An arginine on a helix of the Spiroplasma citri pentapeptide repeat-containing protein marks the site, where it meets both chains of an antibody Fv. All structures and binding outcomes described here are computed, and none is measured in an assay.

Target sequence: MDLEDADLRDAKLQGTDLSFVDLQGTYLRWANLSFANLRDAKLQEAKLQDVEITRQQLDQLTVIEEEL

Starting Fv: VH: QVQLLESGGKLVKPGGSLRLSCAASGFTFSDYGMIWIRQAPGKGLEWISYISLSGDTTIYADSLMGRFTISRDNAKNSLYLQMNSLRTEDTAVYYCARLLVLSLGDEPIVKDIYHWGQGTLVTVSS VL: DIVMTQSPLSLPVTPGEPASISCRSSQSLLLSNGYNLLEWYLQKPGQSPQLLIYLASYRNSGVPDRFSGSGSGTDFTLKISRVEAEDAGVYYCMQALDYPFTFGGGTKVEIK

The predicted pose of the binder on its target:
């Protein structure tokens, strides 16, 4: 599935299977990603400000080298 | 306001069975994974089980040796723990909790007030 | 399972004095993004545990700033700069890196 640059602000994605999904550049501000499967998802340049996640999901997110 | 209320704890003989309930209110129950934690009298805390939002995924501490089953009924906003083959070492206060969720702003912030339930006492004694 | 070792087991403290509690994990809790999956809880007498600190150093809402968490990897510390009577109870560290989540053995803080 390719959602590159999609507008998913405020999206209710909790518990969904997003594994291997292309989320590059996706607008995810305020989205609920908690409990979602993000294994191997592409999240480079995704806009993740104020997203909701579980603490273990921090390891599944793209490196926050520039404070996203 | 987020509330979790455990019930069903009582005195049970070794080898017996008991089902605990946890009633949830003040949040969308089906959006959260849930856990059970127990504490033997005068002892520390032990995480014992997790259940996913839909109930399709469950995880148990190895110490339970397959004797307990976690389940949920999202239509009734309720979490359950079925305990079988009870032993004296299962004597504890049992707490339910929803899994912690963070909001990733400038700093990670706990989304809601994070509360465990008040607990229900299970006593296993002959 | 990740083993969490807490010290001291008991900590009598005079009101107004500092307190320090140590927690050590059998493996690193540090994520590649720099966060540590370590939490501190306080259980006051007759109450359920309450979250004080998450991600090793972030105070939960409503927790006074006399509480501070520090450390990284395998060694963590909770400090109370000036202990008050309401701080009495048992403090637990917990790792949230891997299931089963595991707790330290607890540190009972008593006000003298």
């Amino acid at each position: 599935m390719d959602l590159e640059d999609a507008d998913l602000r405020d999206a209710k994605l909790q518990g969904t299977d997003l594994s291997f999904v292309d989320l590059q550049g996706t607008y995810l501000r305020w989205a609920n990603l908690s409990f979602a499967n993000l294994r191997d998802a592409k999240l480079q340049e995704a806009k993740l400000q104020d997203v909701e996640i579980t603490r273990q999901q921090l390891d599944q997110l793209t490196v926050i080298e520039e404070e996203l | 306001q987020v509330q979790l209320l455990e019930s069903g704890g009582k005195l049970v003989k070794p080898g017996g069975s008991l089902r605990l309930s946890c009633a949830a209110s003040g949040f969308t129950f089906s959006d959260y994974g849930m856990i059970w934690i127990r504490q033997a009298p005068g002892k520390g805390l032990e995480w014992i089980s997790y259940i996913s939002l839909s109930g399709d995924t469950t995880i148990y501490a190895d110490s339970l040796m397959g004797r307990f089953t976690i389940s949920r009924d999202n239509a009734k906003n309720s979490l359950y723990l079925q305990m079988n083959s009870l032993r004296t070492e299962d004597t504890a206060v049992y707490y339910c909790a929803r899994l912690l969720v963070l909001s990733l702003g400038d700093e990670p912030i706990v989304k809601d007030i994070y509360h465990w339930g008040q607990g229900t006492l299970v006593t296993v004694s002959s | 399972d990740i083993v969490m070792t807490q010290s001291p087991l008991s900590l009598p403290v005079t009101p107004g004095e500092p307190a320090s509690i140590s927690c050590r994990s059998s493996q690193s809790l540090l994520l590649s993004n720099g966060y540590n999956l370590l939490e501190w809880y306080l259980q006051k007498p007759g109450q359920s545990p309450q979250l004080l600190i998450y991600l090793a150093s972030y105070r939960n809402s409503g927790v006074p700033d006399r509480f501070s968490g520090s450390g990284s990897g395998t060694d963590f510390t909770l400090k109370i700069s000036r202990v008050e009577a309401e701080d009495a109870g048992v403090y637990y560290c917990m790792q949230a890196l891997d299931y089963p989540f595991t707790f330290g053995g607890g540190t009972k803080v008593e006000i003298k």

The prefixes H: and L: denote the antibody's heavy and light chains, and target residues have no prefix. Numbering is sequential along each chain.

## Round 1: H:L104V

H:L104V shortens a CDR-H3 leucine that contacts V51, I53 and L58 and forms backbone hydrogen bonds with D50 and V51. In silico, the change should lower affinity. No reliable pose emerges, but valine may be too short for this hydrophobic patch.

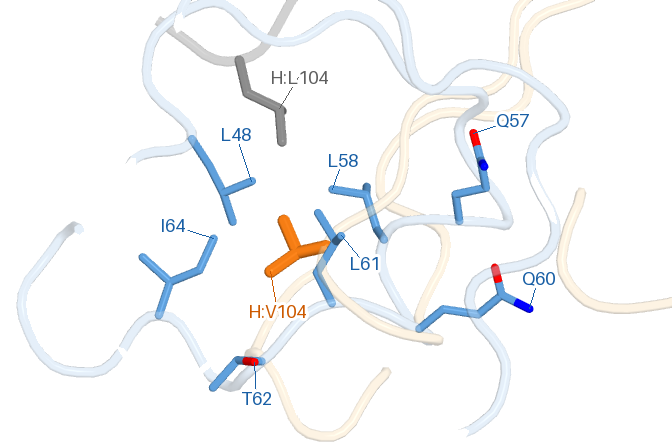
H:L104V overlaid on the earlier pose near L48, L58 and L61, with the old side chain gray, the new one orange and target residues blue. The close-ups each come from a single predicted structure, whose polar contacts are dashed; the text follows the consensus of the predictions, so the two can differ.

## Round 2: H:G33F, H:I109T

H:G33F enlarges a CDR-H1 glycine that grazes F35, and H:I109T replaces a CDR-H3 residue without steady contact. The variant is predicted to bind worse. Its placement is uncertain; crowding near F35 is one possible cause.

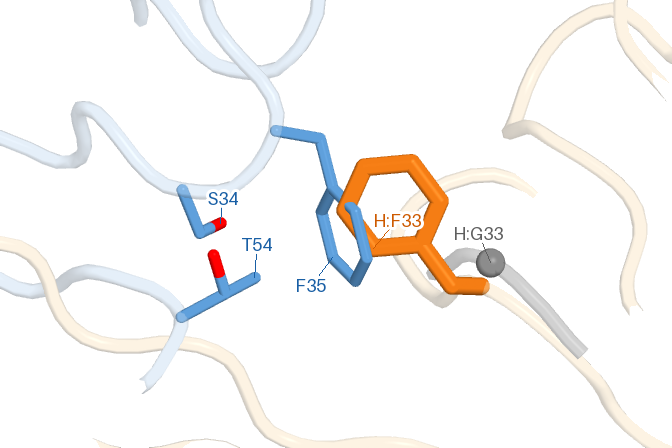
H:G33F overlaid on the earlier pose, with S34, F35 and T54.

## Round 3: H:K111N

H:K111N removes a CDR-H3 lysine that forms a salt bridge with E52. Against the working design, still the starting Fv, the variant ranks lower for predicted binding. Its contacts are unresolved, but short, neutral asparagine presumably cannot replace that charge pair.

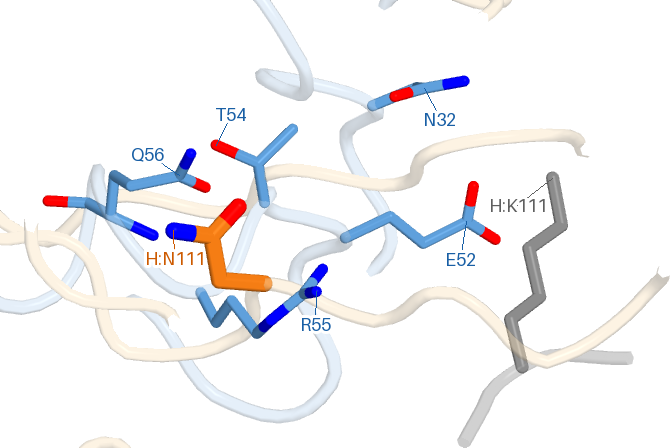
H:K111N overlaid on the earlier pose, with N32, E52 and R55.

## Round 4: H:L102F, L:E39Y

H:L102F alters a CDR-H3 leucine that touches R55 and pairs with the I53 backbone, while L:E39Y replaces a CDR-L1 glutamate salt-bridged to R55. The mutant is expected to bind less tightly than the working design. Without a dependable pose, added bulk and lost charge are both plausible causes.

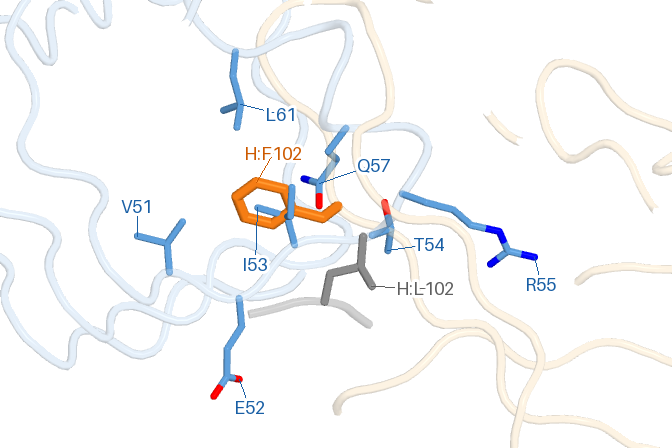
H:L102F overlaid on the earlier pose, with I53, T54 and R55.

## Round 5: H:K111R

H:K111R exchanges the lysine paired with E52 for another positive residue. With this change, predicted binding gets worse. The complex is not confidently modelled, but the two substitutions here suggest that charge alone is insufficient and lysine's shape matters.

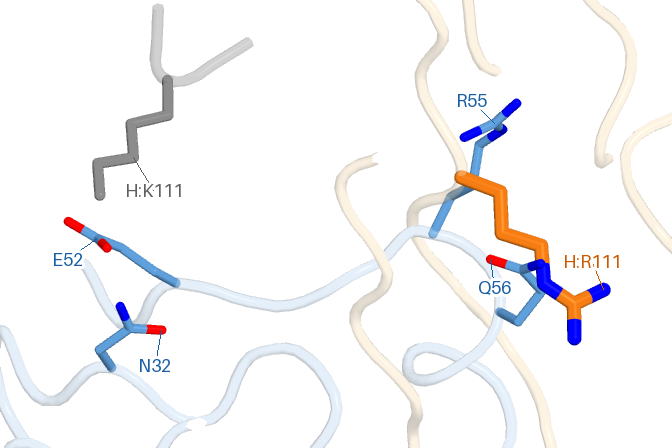
H:K111R overlaid on the earlier pose, with N32, E52 and R55.

## Round 6: L:S32K, L:M94W

L:S32K in CDR-L1 and L:M94W in CDR-L3 enlarge residues that only brush D59 and R55, respectively. Their predicted effect is to weaken the interaction. No trustworthy contacts are available to explain why.

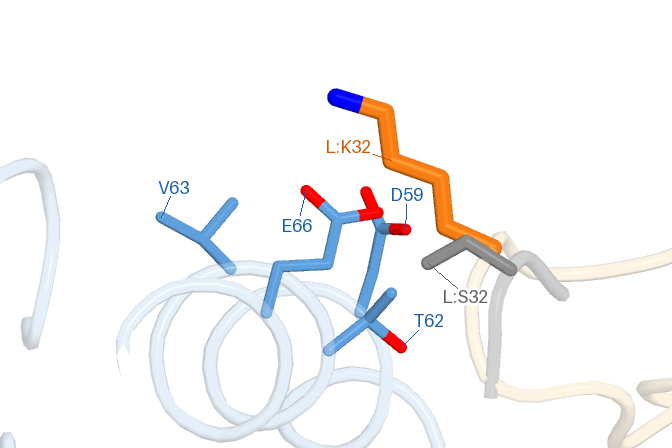
L:S32K with D59, T62, V63 and E66.

## Round 7: H:L99E, H:S103T

In CDR-H3, H:L99E replaces a leucine lying against F35 and T54, and H:S103T a serine that skims D50, V51 and E52. In silico, the pair should raise affinity, and both enter the working design. H:E99 retains the F35 contact and forms a salt bridge with R55, while H:T103 rests on D50. A second acidic partner for the arginine plausibly helps, although neither change is tested alone.

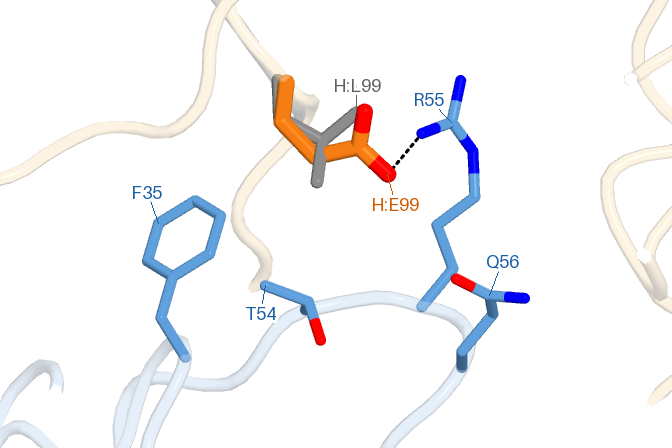
H:L99E with F35, T54, R55 and Q56.

## Round 8: H:Y32P

H:Y32P replaces a CDR-H1 tyrosine that now lies against F35. The variant is predicted to bind more weakly. Proline scarcely reaches F35, and the lost aromatic packing may outweigh a new contact between H:L53 and G15.

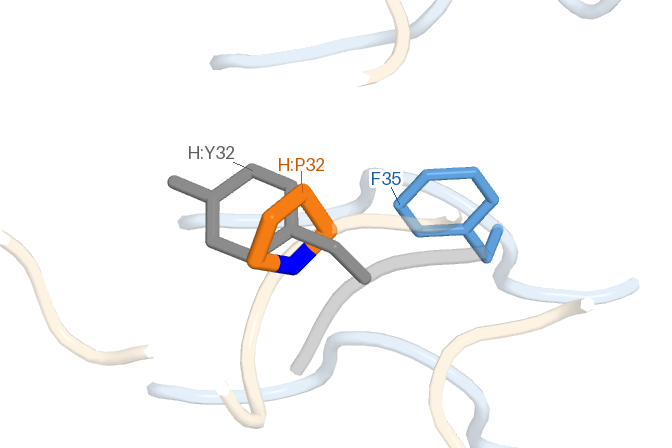
H:Y32P with F35.

## Round 9: H:T103Y, L:N33F

H:T103Y enlarges the threonine on D50, and L:N33F replaces a CDR-L1 asparagine that touches T62 and hydrogen-bonds to the L58 backbone. Compared with the working design, the variant ranks far lower for predicted binding. No clear pose results. Phenylalanine cannot supply that side-chain hydrogen bond, and either ring may crowd the interface.

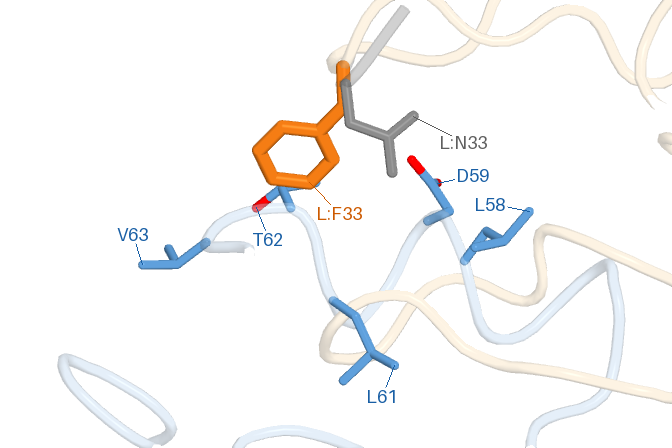
L:N33F overlaid on the earlier pose, with L58, L61 and T62.

## Round 10: L:L97Q

L:L97Q alters a CDR-L3 residue whose backbone hydrogen-bonds to Q56. The mutant is expected to bind about as well as the working design and is not kept. The bond persists, probably because it does not depend on the side chain.

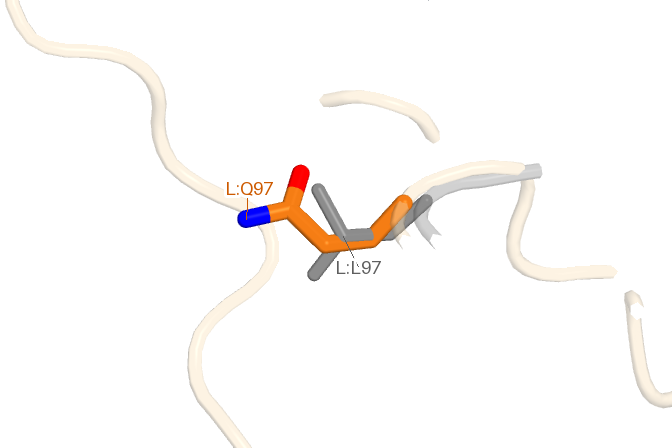
L:L97Q, with no target residue near enough to draw.

## Round 11: H:D106K, L:D98E, L:F101Y

H:D106K reverses a CDR-H3 charge that grazes Q49. In CDR-L3, L:D98E lengthens a residue brushing Q56, and L:F101Y adds a hydroxyl to a ring resting on Q56. Predicted binding improves, and all three are carried forward. L:Y101 now also reaches R55, whereas L:E98 stays marginal, H:K106 has no steady contact and H:L104 loses its V51 packing. The tyrosine may contribute most directly, but the effects are not separated.

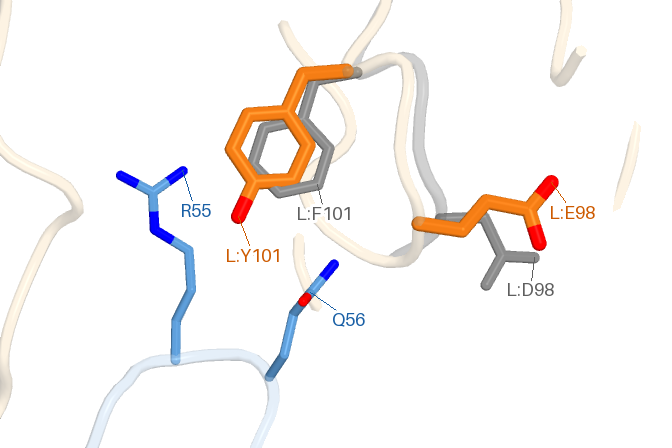
L:F101Y and L:D98E with R55 and Q56.

## Round 12: H:Y114G, L:L31R, L:A96R

H:Y114G removes a CDR-H3 ring in light contact with R55, L:L31R replaces a CDR-L1 leucine on L58 and D59, and L:A96R enlarges a CDR-L3 alanine against R55. The computed effect is a much weaker interaction. The pose is uncertain, but a bulky positive residue beside R55 could both crowd and repel it.

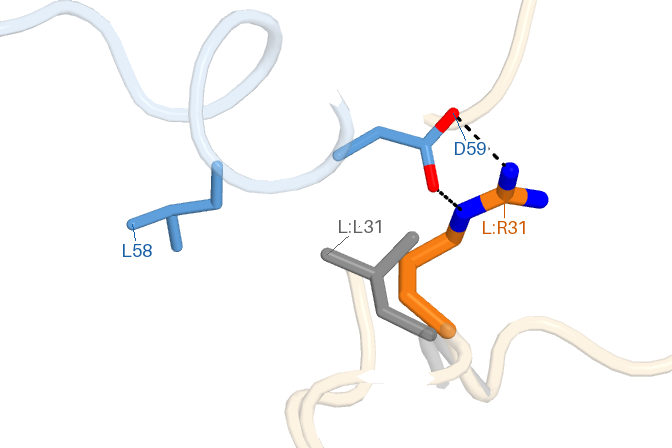
L:L31R with L58 and D59.

## Round 13: H:E107P

H:E107P replaces a CDR-H3 glutamate with no steady target contact. In silico, it should raise affinity, and it joins the working design. Proline makes no steady contact either, but H:L104 regains its V51 packing and L:N33 adds a hydrogen bond to the L61 backbone. Proline may stiffen the loop favorably, or removing a negative charge may suit this acidic target.

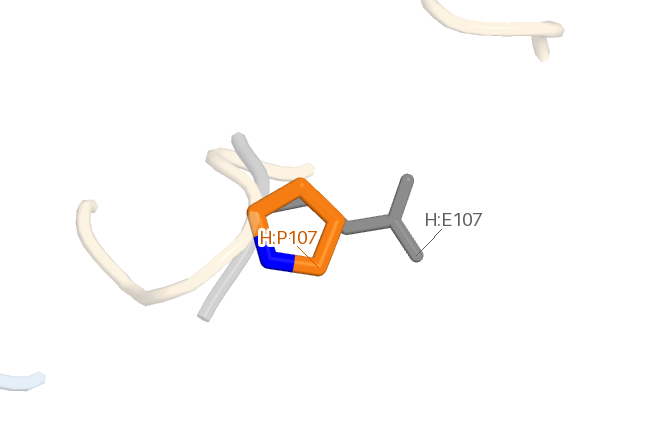
H:E107P, with no target residue near enough to draw.

## Round 14: H:L53E, H:L104E

H:L53E puts a charge in place of a CDR-H2 leucine on Q14 and F35, and H:L104E does likewise against V51 and I53. The variant is predicted to bind far worse. H:E53 loses F35, and H:E104 loses I53 despite keeping its backbone bonds. Other contacts rearrange, and the backbone bond between H:L100 and R55 disappears. Carboxylates appear ill suited to these hydrophobic contacts, though either change could dominate.

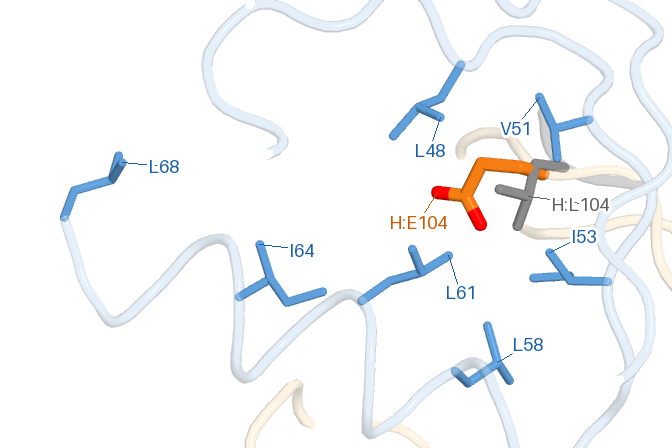
H:L104E with V51, I53, L58 and L61.

## Round 15: H:E99I, H:L100T, H:K106I

H:E99I removes the glutamate that contacts F35 and T54 and pairs with R55. H:L100T alters a neighbor that packs and backbone-bonds with R55, and H:K106I replaces a lysine now touching L68. Against the working design, the variant ranks lower for predicted binding. Contacts with F35, R55 and L68 survive, but R55 loses that salt bridge and its hydrogen bonds with H:100 and H:Y114. This thinner polar network is a likely cause.

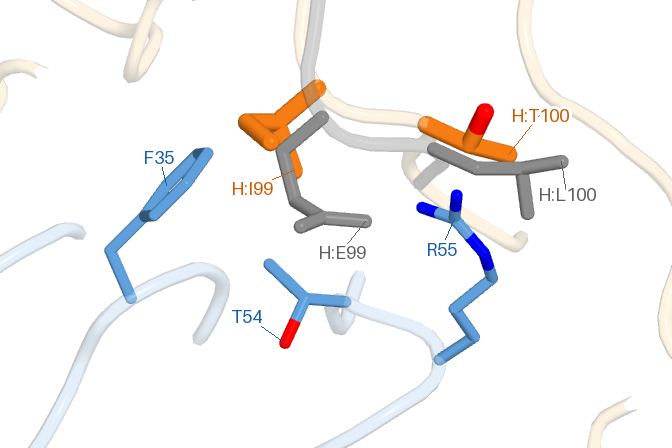
H:E99I and H:L100T with F35, T54 and R55.

## Round 16: H:G33D, H:L102I, L:Y101F

H:G33D adds an acid where glycine grazes F35, H:L102I reshapes a leucine now on I53 and L58, and L:Y101F removes the hydroxyl from the ring on R55 and Q56. The mutant is expected to bind far less tightly than the working design. H:D33 meets F35, H:I102 keeps its backbone bond but shifts its packing to R55, and L:F101 loses R55. H:L53 also leaves Q14 and F35, suggesting disruption across several parts of the interface.

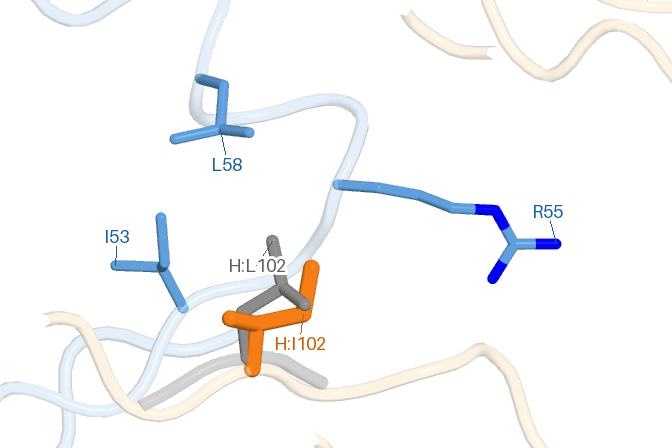
H:L102I with I53, R55 and L58.

## Final design

The best design is the one from round 13, carrying H:L99E, H:S103T, H:D106K, H:E107P, L:D98E and L:F101Y. Its predicted binding is far better than that of the starting Fv, and its interface is modelled with moderate confidence.

Final Fv: VH: QVQLLESGGKLVKPGGSLRLSCAASGFTFSDYGMIWIRQAPGKGLEWISYISLSGDTTIYADSLMGRFTISRDNAKNSLYLQMNSLRTEDTAVYYCARELVLTLGKPPIVKDIYHWGQGTLVTVSS VL: DIVMTQSPLSLPVTPGEPASISCRSSQSLLLSNGYNLLEWYLQKPGQSPQLLIYLASYRNSGVPDRFSGSGSGTDFTLKISRVEAEDAGVYYCMQALEYPYTFGGGTKVEIK

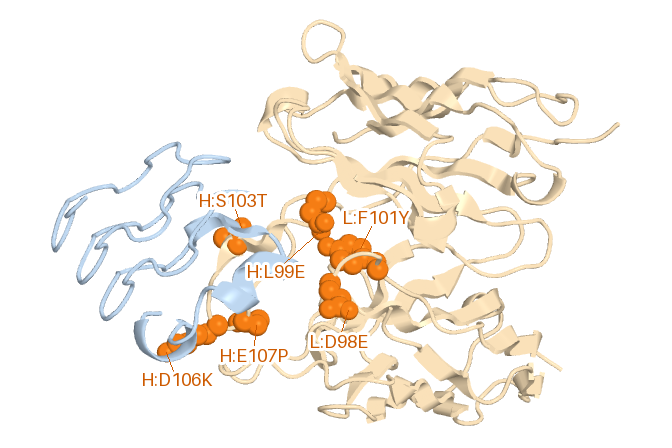
The final complex, with the target pale blue, the binder pale orange and side chains that differ from the start as orange spheres.

## What the predictions favor

The predictions favor surrounding R55 with acids at H:99 and L:39, tyrosines at H:114 and L:101, and a small residue at L:96. CDR-H3 pairs its backbone with the D50–I53 strand, supported by leucines at H:102 and H:104, lysine at H:111 opposite E52, and proline at the noncontacting H:107. F35 suits an aromatic ring at H:32 and a hydrophobic residue at H:53, while the region around L58 suits leucine at L:31 and a hydrogen-bonding asparagine at L:33.

They disfavor shortening H:L104, replacing H:K111 even with arginine, and placing proline at H:32. Evidence from combined changes, which is less certain for any one position, also argues against enlarging H:G33, charging the interface leucines at H:53, H:104 or L:31, and depriving R55 of its acidic partners.